# Design review: an antibody Fv against lambda Cro

The target was the regulatory protein Cro from Escherichia phage lambda.

Target sequence: MEQRITLKDYAMRFGQTKTAKDLGVYQSAINKAIHAGRKIFLTINADGSVYAEEVKPFPSNKKTTA

Starting Fv, numbered sequentially along its heavy (HC) and light (LC) chains: VH: EVQLVQSGAEVKKPGESLKISCKGSGYTFTDYPIGWVRQMPGKGLEWMGMINPKDSNTYYSEKFKVQVTISADKSISTAYLQWSSLKASDTAMYYCARYLPGLGSTNAYWGQGTLVTVSS VL: DIVMTQTPLSLSVTPGQPASISCRSSQSVQLTNGLTFLHWYLQKPGQSPQLLIYEASNRASGVPDRFSGSGSGTDFTLKISRVEAEDVGVYYCMQDLSSPWTFGQGTKVEIK

Structure prediction before any mutation:
């Protein structure tokens, strides 16, 4: 069973630079995702490695009104 | 030894600005987040927000987001809490605290508190 | 926001007797792997808060072993096996899993 914490809450604890290193992305990508309010959750594995998943609405694009 | 020393008590009038400080010593300032906690007279503790001095990123409780500004000057190992326009309801004790947040925090150091009194 | 509810809010204890303080969170502050984001602080009269128990059950450095913490999920307890005069103050539980980090209302412990 994997634990989940939001990207924002993880970055608050560890800093955005370490969060970026842990996820293998640039720090600017972390900052943009947090400011955009993206729903990203991190799973912390037993060995300390982390994975991220983004939750998006389905459907992600509503039909255009006529 | 790890110490957080806050600026002295303040007596202000509504509408005045104020910036209070929290100076960290005995450790590498940029390695630890600094948070601010409010305690209104006779009331409990409220987390206001925090800053990571290494990258200057700040995080606010929504309640305080437009009320205060949190900042730091890492060249003098000092964090700040600031108001552009004080209200009487800002009368409270304000603490800074160094967190070792995350999965295994073992020590939390607190400043001595700064009493802010806002009255006409 | 995660709401932390303490009971009782006030406790008057005969010296040498036990005390127990309950903290309930509005949602789990414990991850599925057991990591627990629940901490206890003591604020003695006229002092800053001090960390007492971290991660539900671990005593902070220098905290006497008469203090113990237990609980899981949403229900947590702080126990003092024998209350001493120096234990007087307000006890707060606190969660730091989800921003904003929140405290309980506090439990005032006094000697009768």
């Amino acid at each position: 069973m994997e634990q989940r914490i939001t990207l924002k809450d993880y970055a608050m604890r560890f800093g955005q630079t370490k969060t970026a290193k842990d996820l293998g992305v640039y720090q600017s990508a972390i900052n943009k995702a947090i400011h955009a309010g993206r729903k990203i959750f991190l799973t912390i594995n037993a060995d300390g490695s982390v994975y991220a998943e983004e939750v998006k609405p389905f459907p992600s694009n509503k039909k255009t009104t006529a | 030894e790890v110490q957080l020393v806050q600026s002295g008590a303040e007596v202000k009038k509504p509408g005045e600005s104020l910036k209070i400080s929290c100076k960290g010593s005995g450790y590498t300032f940029t390695d630890y987040p600094i948070g601010w906690v409010r305690q209104m007279p006779g009331k409990g503790l409220e987390w206001m927000g925090m800053i990571n001095p290494k990258d200057s990123n700040t995080y606010y409780s929504e309640k305080f987001k437009v009320q205060v500004t949190i900042s730091a000057d890492k060249s003098i190992s000092t964090a700040y809490l600031q108001w552009s326009s004080l209200k009487a309801s800002d009368t409270a004790m304000y603490y800074c605290a160094r967190y070792l947040p995350g999965l295994g925090s073992t020590n939390a150091y607190w400043g001595q508190g700064t009493l802010v009194t806002v009255s006409s | 926001d995660i709401v932390m509810t303490q009971t009782p809010l006030s406790l008057s204890v005969t010296p040498g007797q036990p005390a127990s303080i309950s903290c309930r969170s509005s949602q789990s502050v414990q991850l599925t792997n057991g990591l627990t984001f629940l901490h206890w602080y003591l604020q003695k009269p006229g002092q800053s808060p001090q960390l007492l128990i971290y991660e539900a059950s671990n005593r902070a450095s220098g905290v006497p072993d008469r203090f113990s913490g237990s609980g899981s999920g949403t229900d947590f307890t702080l126990k003092i096996s024998r209350v001493e005069a120096e234990d007087v103050g307000v006890y707060y539980c606190m969660q730091d899993l989800s921003s904003p980090w929140t405290f309980g209302q506090g439990t005032k412990v006094e000697i009768k």

Nothing was measured in a lab; every structure and effect below was a computational prediction.

## Step 1: HC P33F/D55E

HC Pro33 in CDR-H1 grazed Cro Met12, and HC Asp55 in CDR-H2 scarcely reached Cro Gln16 and Thr17. P33F/D55E was likely a wash, so the starting Fv remained the working design. HC Phe33 packed against Cro Arg13, while the longer HC Glu55 hydrogen-bonded to Cro Thr17 and the Gln16–Thr17 backbone. Losses elsewhere, including HC Tyr59's contacts with Cro Lys8 and Gln16, may have offset these gains.

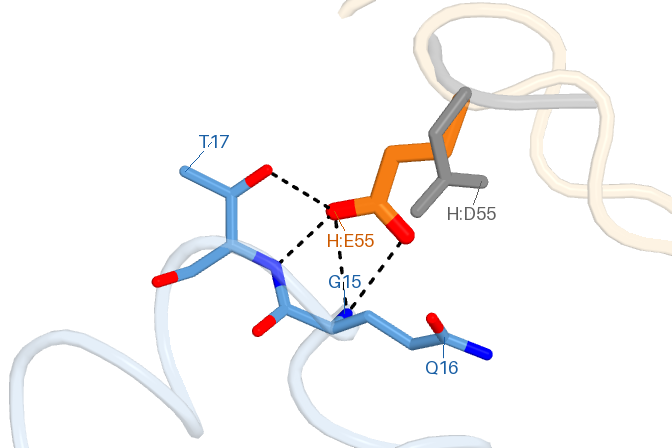
HC D55E beside Cro Gly15, Gln16 and Thr17, with the old side chain gray, the new one orange and the target's residues blue. Here and below, any dashes link polar atoms that lie close in one sampled model; the text goes by what most predictions agree on, which may be fewer bonds.

## Step 2: HC P33F

HC Pro33, at the edge of Cro Met12, was replaced alone. P33F left the Fv a weaker predicted binder and was dropped. The ring lay against Cro Met12 and Arg13, but HC Asn57 and Tyr59 lost contacts with Cro Gln16. Comparison with step 1 suggested that HC Glu55 had compensated by securing that region.

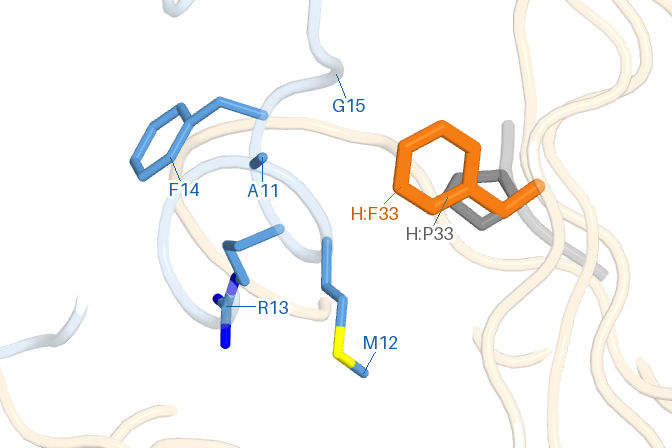
HC P33F beside Cro Met12, Arg13 and Phe14.

## Step 3: HC L103Y and LC D96Y/L97F/S98N

HC Leu103 in CDR-H3 rested on Cro Phe14 and Ile44. In CDR-L3, LC Asp96 formed a salt bridge with Cro Arg13, LC Leu97 touched Cro Ile5, and LC Ser98 grazed Cro Asp9. When introduced together, the edits greatly impaired predicted binding and were discarded. No reliable pose emerged, so the lost charge and added bulk were only possible causes.

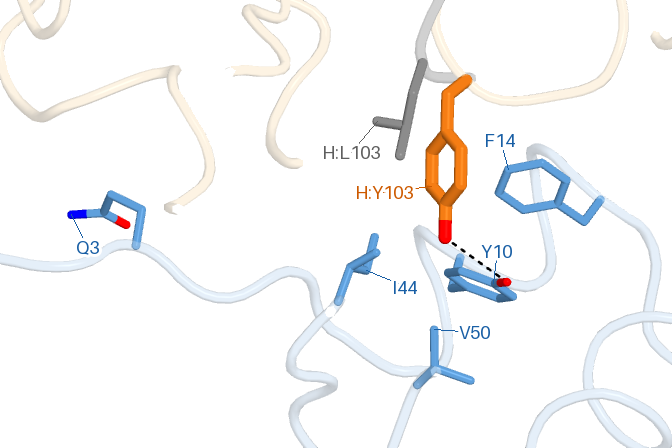
HC L103Y with Cro Tyr10, Phe14 and Ile44.

## Step 4: HC D55T/L103Y

HC Asp55 skirted Cro Gln16 and Thr17, while HC Leu103 covered Cro Phe14 and Ile44. Here is what D55T/L103Y did: it lowered predicted affinity, and it was not kept. The pose was too uncertain to interpret, though tyrosine may have been too large or polar for leucine's hydrophobic site.

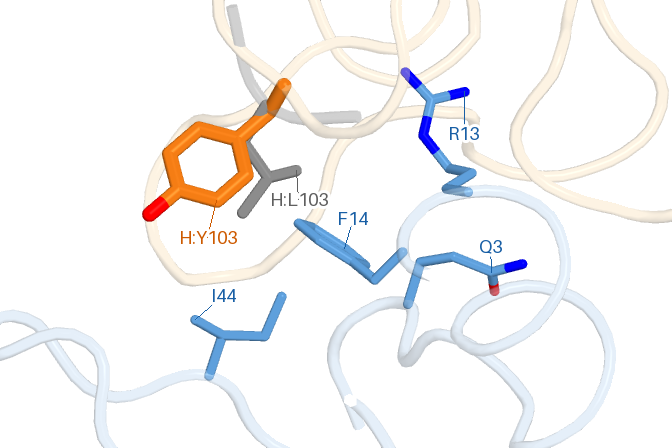
HC L103Y with Cro Gln3, Arg13, Phe14 and Ile44.

## Step 5: HC G102A/L103P and LC T36S/L97F

HC Gly102 brushed Cro Arg13 and Phe14, HC Leu103 met Cro Phe14 and Ile44, and LC Leu97 met Cro Ile5. LC Thr36 had no lasting contact. The combination was likely a setback and was dropped. LC Phe97 spread across Cro Gln3, Arg4 and Ile5, but HC Pro103 lay against Cro Lys18. Leaving the hydrophobic patch may have outweighed the new packing.

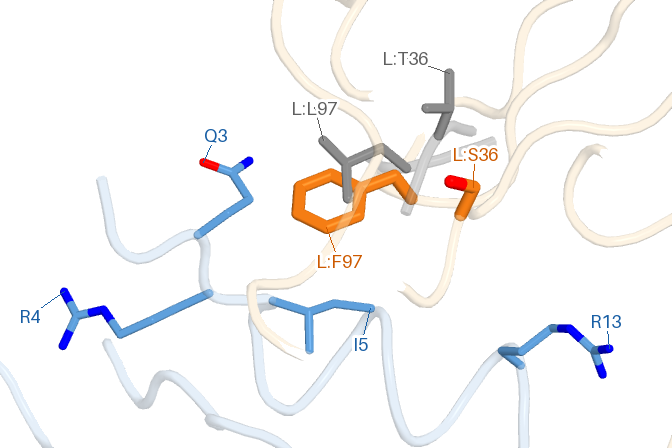
LC T36S/L97F with Cro Gln3, Arg4, Ile5 and Arg13.

## Step 6: HC Y59V/L103S

HC Tyr59 in CDR-H2 lay against Cro Lys8 and Met12 and hydrogen-bonded to Cro Gln16, while HC Leu103 touched Cro Phe14 and Ile44. Y59V/L103S left a weaker predicted binder and was set aside. Valine kept the packing without the hydrogen bond, and serine hardly reached Cro Phe14. Both smaller side chains probably buried less surface, though their effects could not be separated.

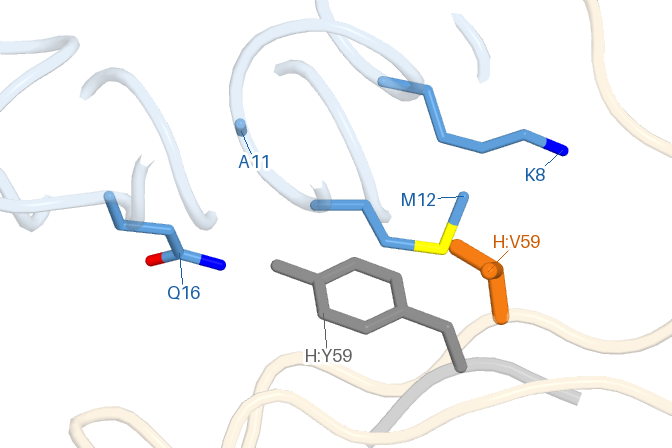
HC Y59V beside Cro Lys8, Ala11, Met12 and Gln16.

## Step 7: LC N33K

LC Asn33 in CDR-L1 had no consistent partner on Cro. When introduced, N33K had essentially no effect on predicted binding and was not adopted. Lysine found no partner either, which probably explained the tolerance. Elsewhere, hydrogen bonds formed to Cro Met1, Gln3 and Arg13, while the LC Asp96 salt bridge and HC Tyr59 hydrogen bond disappeared.

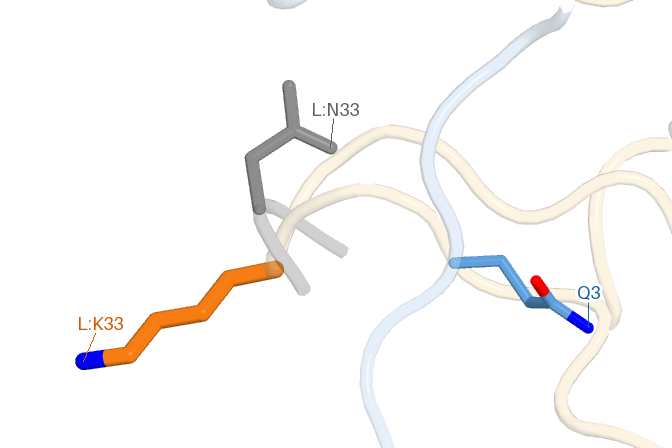
LC N33K with Cro Gln3.

## Step 8: HC P33F/D55E/Y99R and LC L35N

HC Pro33 grazed Cro Met12, and HC Asp55 grazed Cro Gln16 and Thr17. Neither HC Tyr99 in CDR-H3 nor LC Leu35 in CDR-L1 held a stable contact. Here is what the edits did: they raised predicted affinity, and all entered the working design.

HC Phe33 and Glu55 repeated their step 1 contacts, this time without loosening HC Tyr59, and the HC Gly102 and Ser105 backbones again bonded to Cro Arg13. Because P33F/D55E alone had been neutral, the gain apparently needed at least one of the other edits. Their own contacts did not explain it: HC Arg99 sat near the like-charged Cro Arg13, and LC Asn35 stayed unengaged.

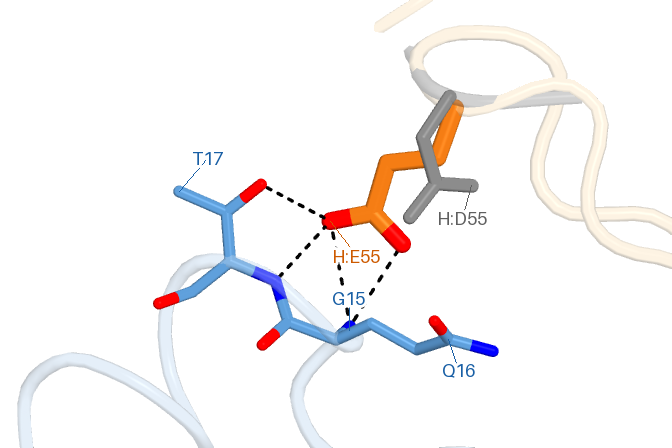
HC D55E beside Cro Gly15, Gln16 and Thr17.

## Step 9: HC G102D/S105Q and LC Q30S/S99K

Each original residue hydrogen-bonded through its backbone: HC Gly102 and Ser105 to Cro Arg13, LC Gln30 to Cro Gln3, and LC Ser99 to Cro Asp9. LC Ser99 also touched Cro Met12. The set was likely a major setback and was rejected. No trustworthy pose remained, but larger side chains may have prevented these close backbone approaches.

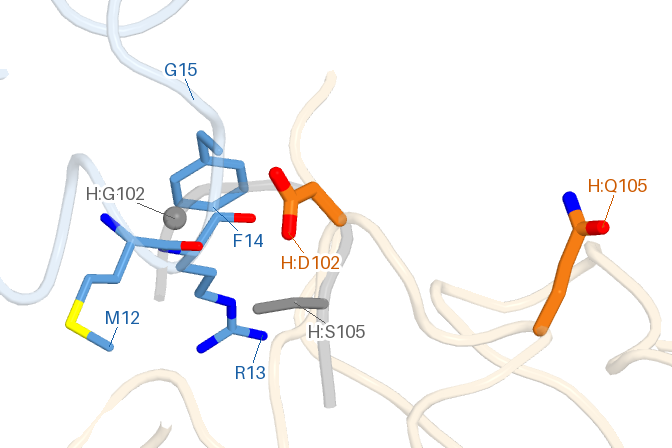
HC G102D/S105Q near Cro Met12, Arg13 and Phe14, with the old binder laid onto the new pose.

## Step 10: LC G34D

LC Gly34 in CDR-L1 made no persistent contact. G34D left an about equally good predicted binder, and the working design kept glycine. Aspartate also stayed off the target, which probably made its charge unimportant. Neighbouring residues exchanged a backbone hydrogen bond with Cro Gln3 for packing against it.

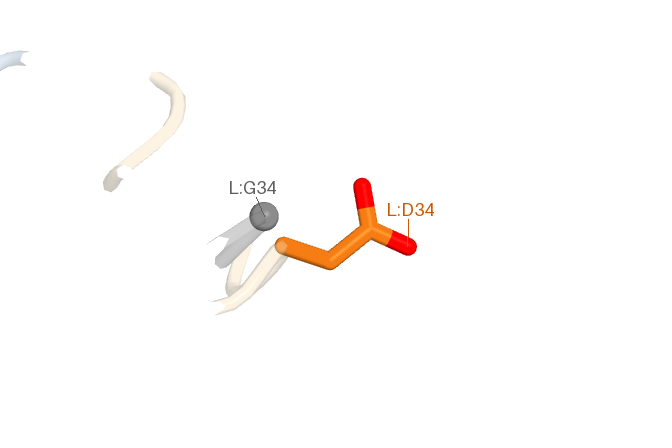
LC G34D, with no Cro residue close enough to be drawn.

## Step 11: HC F33W/P101W/G102L and LC T32H

HC Phe33 and the HC Gly102 backbone held Cro Arg13, HC Pro101 touched Cro Phe14, and LC Thr32 touched Cro Glu2. When introduced together, the edits severely impaired predicted binding and were discarded. The complex could not be modelled with confidence. Every replacement added bulk, making crowding around Cro Arg13 and Phe14 a plausible cause.

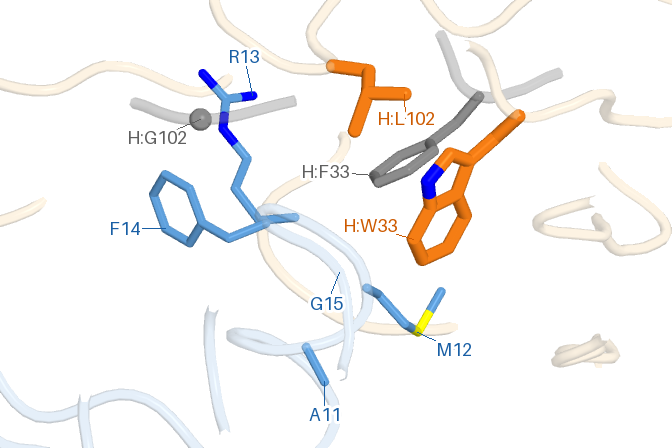
HC F33W/G102L with Cro Met12, Arg13 and Phe14.

## Step 12: LC F37L

LC Phe37 in CDR-L1 leaned against Cro Arg13. Here is what F37L did: it raised predicted affinity, and it was carried forward. Leucine preserved that contact, while LC Thr32 gained a backbone pairing with Cro Gln3, and LC Ser28 and Gln30 packed against Cro Gln3 and Glu2, respectively. Although some contacts were lost, the smaller side chain may have let the loop settle along Cro's N-terminus.

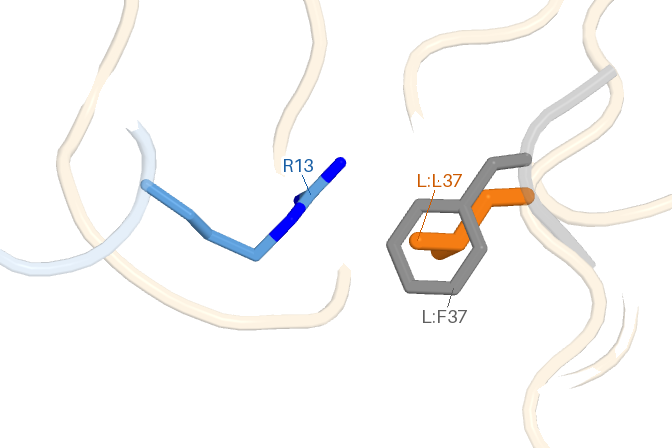
LC F37L beside Cro Arg13.

## Step 13: HC N57D and LC Q30L

HC Asn57 in CDR-H2 touched Cro Gln16, while LC Gln30 lay against Cro Glu2 and paired with the Cro Gln3 backbone. The pair of edits was likely an improvement and joined the working design. The contacts were unchanged and offered no explanation. Aspartate may have complemented Cro's net positive charge, or leucine may have packed better, but neither was tested alone.

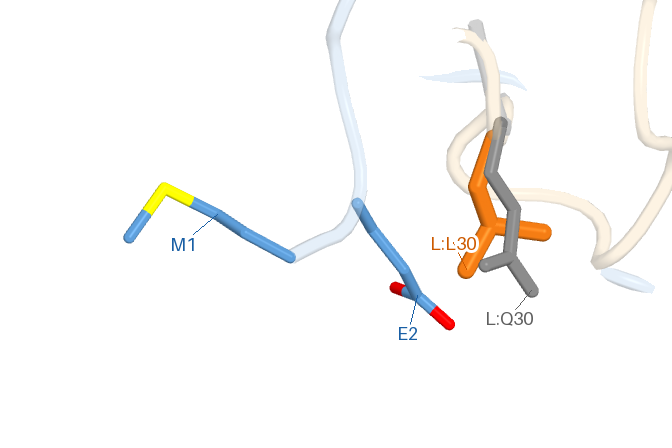
LC Q30L beside Cro Met1 and Glu2.

## Step 14: HC R99Q

HC Arg99 placed its positive charge near Cro Arg13. R99Q left a weaker predicted binder, so arginine stayed. Glutamine hydrogen-bonded to the Cro Met12 backbone, but Cro Arg13 lost its packing with LC Leu37 and its bond to the LC Asp96 backbone. Despite the like charges, HC Arg99 may have helped shape the site around Cro Arg13.

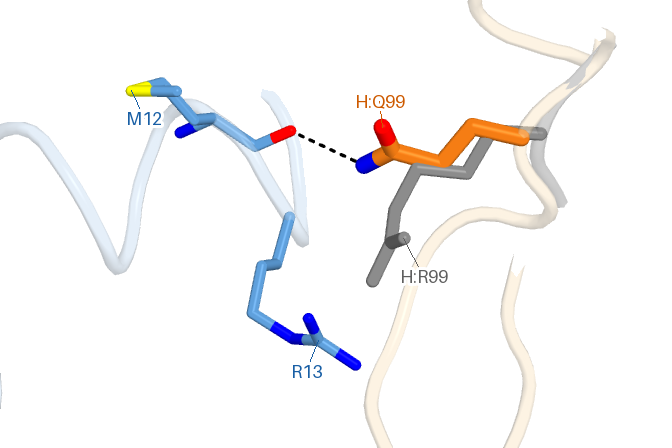
HC R99Q beside Cro Met12 and Arg13.

## Step 15: HC P101K

HC Pro101 in CDR-H3 by now only brushed Cro Arg13. When introduced, P101K impaired predicted binding and was dropped. Lysine made equally little contact, and LC Leu37 lost Cro Arg13, despite gains at Cro Asp9 and Ile44. Proline's rigidity may have supported the loop, or another positive charge may have been unwelcome.

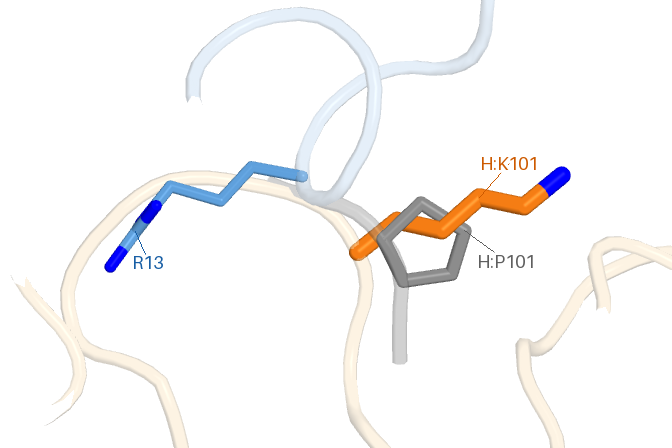
HC P101K near Cro Arg13.

## Step 16: HC Y59I

HC Tyr59 still spanned Cro Lys8 and Met12 and hydrogen-bonded to Cro Gln16. Here is what Y59I did: it sharply lowered predicted affinity, so tyrosine stayed. Isoleucine kept the packing and HC Asp57 took over the hydrogen bond, but Cro Arg13 lost LC Leu37 and its salt bridge with LC Asp96. A branched side chain probably could not seat the Cro helix as the flat ring had.

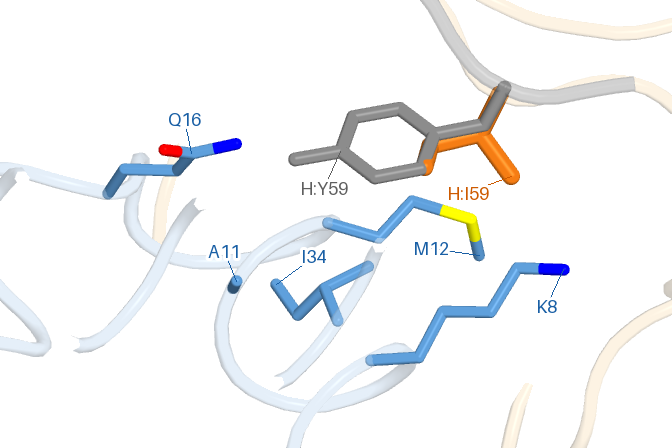
HC Y59I with Cro Lys8, Met12, Gln16 and Ile34.

## Step 17: HC D57H/P101D and LC T32L/N33I

HC Asp57 touched Cro Gln16, and HC Pro101 grazed Cro Arg13. LC Thr32 bonded to the Cro backbone at Gln3 and Ile44, and LC Asn33 now paired with Cro Ile44 too. The combination was likely a major setback and was rejected.

The pose shifted: HC His57 reached Cro Gln27, HC Asp101 had no lasting contact, LC Leu32 lay along Cro's N-terminus, and LC Ile33 met Cro Phe14. Losing the bonds to Cro Ile44, along with contacts from HC Phe33 and Glu55, probably contributed.

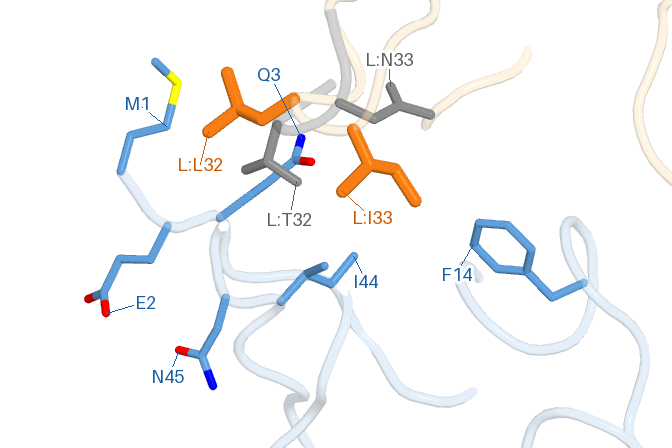
LC T32L/N33I near Cro Gln3, Phe14 and Ile44, with the old binder laid onto the new pose.

## Step 18: HC Y59V

HC Tyr59 engaged Cro Lys8, Met12 and Gln16. Y59V alone left a far weaker predicted binder and was discarded. Valine retained only Cro Met12, and HC Asp57 and LC Leu37 also lost their packing. Since tyrosine's hydrogen bond had vanished without net cost in steps 1 and 7, its ring was probably the greater loss.

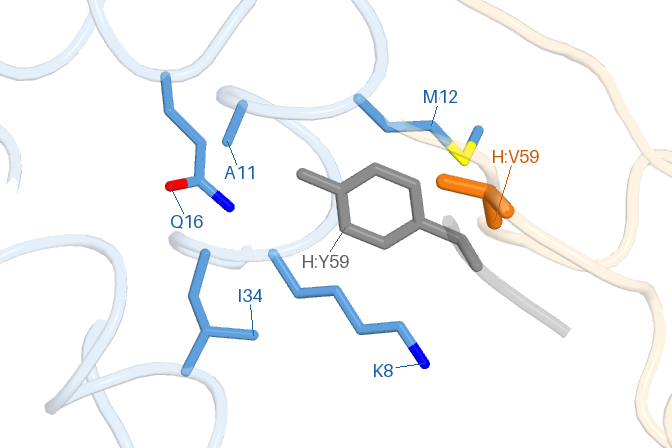
HC Y59V with Cro Lys8, Met12, Gln16 and Ile34.

## Step 19: HC M50Y and LC L31T/T32W/W101L

HC Met50 and LC Trp101 flanked Cro Met12, and LC Leu31 touched Cro Ile5. LC Thr32 rested on Cro Arg4 and Thr43 and bonded to Cro Gln3 and Ile44. When introduced together, the edits greatly impaired predicted binding and were not kept.

HC Tyr50 and LC Leu101 still met Cro Met12, but LC Thr31 lost Cro Ile5, and LC Trp32 packed broadly without bonding to Cro Ile44. A reshaped methionine pocket or a disturbed CDR-L1 could have been responsible.

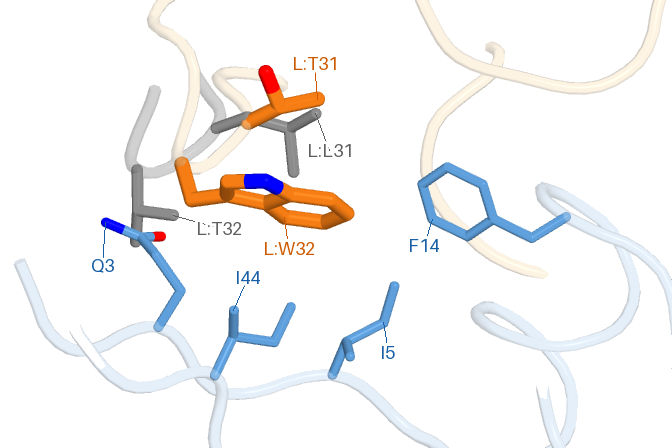
LC L31T/T32W near Cro Gln3, Ile5, Phe14 and Ile44, with the old binder laid onto the new pose.

## The final design

The best design came from step 13 and carried HC P33F/D55E/N57D/Y99R and LC Q30L/L35N/F37L. It was predicted to bind far better than the starting Fv, with a confidently modelled interface.

Final sequence: VH: EVQLVQSGAEVKKPGESLKISCKGSGYTFTDYFIGWVRQMPGKGLEWMGMINPKESDTYYSEKFKVQVTISADKSISTAYLQWSSLKASDTAMYYCARRLPGLGSTNAYWGQGTLVTVSS VL: DIVMTQTPLSLSVTPGQPASISCRSSQSVLLTNGNTLLHWYLQKPGQSPQLLIYEASNRASGVPDRFSGSGSGTDFTLKISRVEAEDVGVYYCMQDLSSPWTFGQGTKVEIK

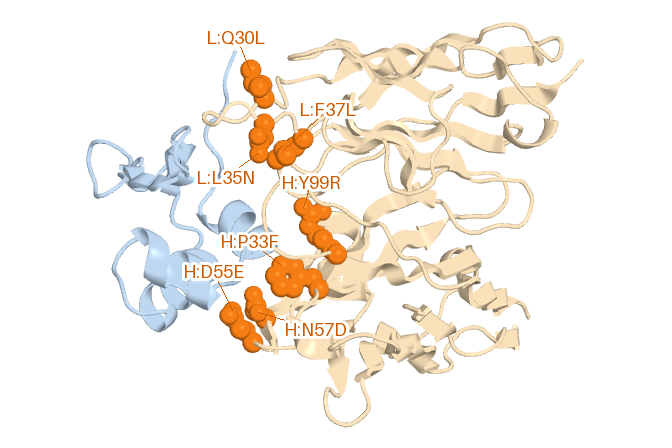
The whole final complex, with Cro pale blue, the Fv pale orange and side chains that differ from the start as orange spheres.

## What Cro wants from a binder

The predictions favored a hydrophobic enclosure for Cro Met12, built from HC Phe33, Trp47, Met50 and Tyr59 with LC Trp101. The aromatic HC Tyr59 was the clearest requirement, while HC Phe33 was unfavorable on its own. Nearby, acidic HC Glu55 and Asp57 suited Cro Gly15 to Thr17, although both were adopted alongside other edits.

Around Cro Arg13, they favored an acidic LC Asp96, leucine over phenylalanine at LC position 37, and a close backbone approach by HC Gly102. HC Arg99 outperformed glutamine and HC Pro101 outperformed lysine, despite unpromising direct contacts. Every set that removed the hydrophobic HC Leu103 from Cro Phe14 fared worse, though none isolated it.

Along Cro's N-terminus and Ile44, the favored CDR-L1 combined backbone hydrogen bonds from LC Leu30, Thr32 and Asn33 with hydrophobic packing from LC Leu31. The predictions argued against branched aliphatic residues at HC position 59 and, less directly, against enlarging HC Gly102, placing bulky residues at LC position 32, or rebuilding the pocket around Cro Met12.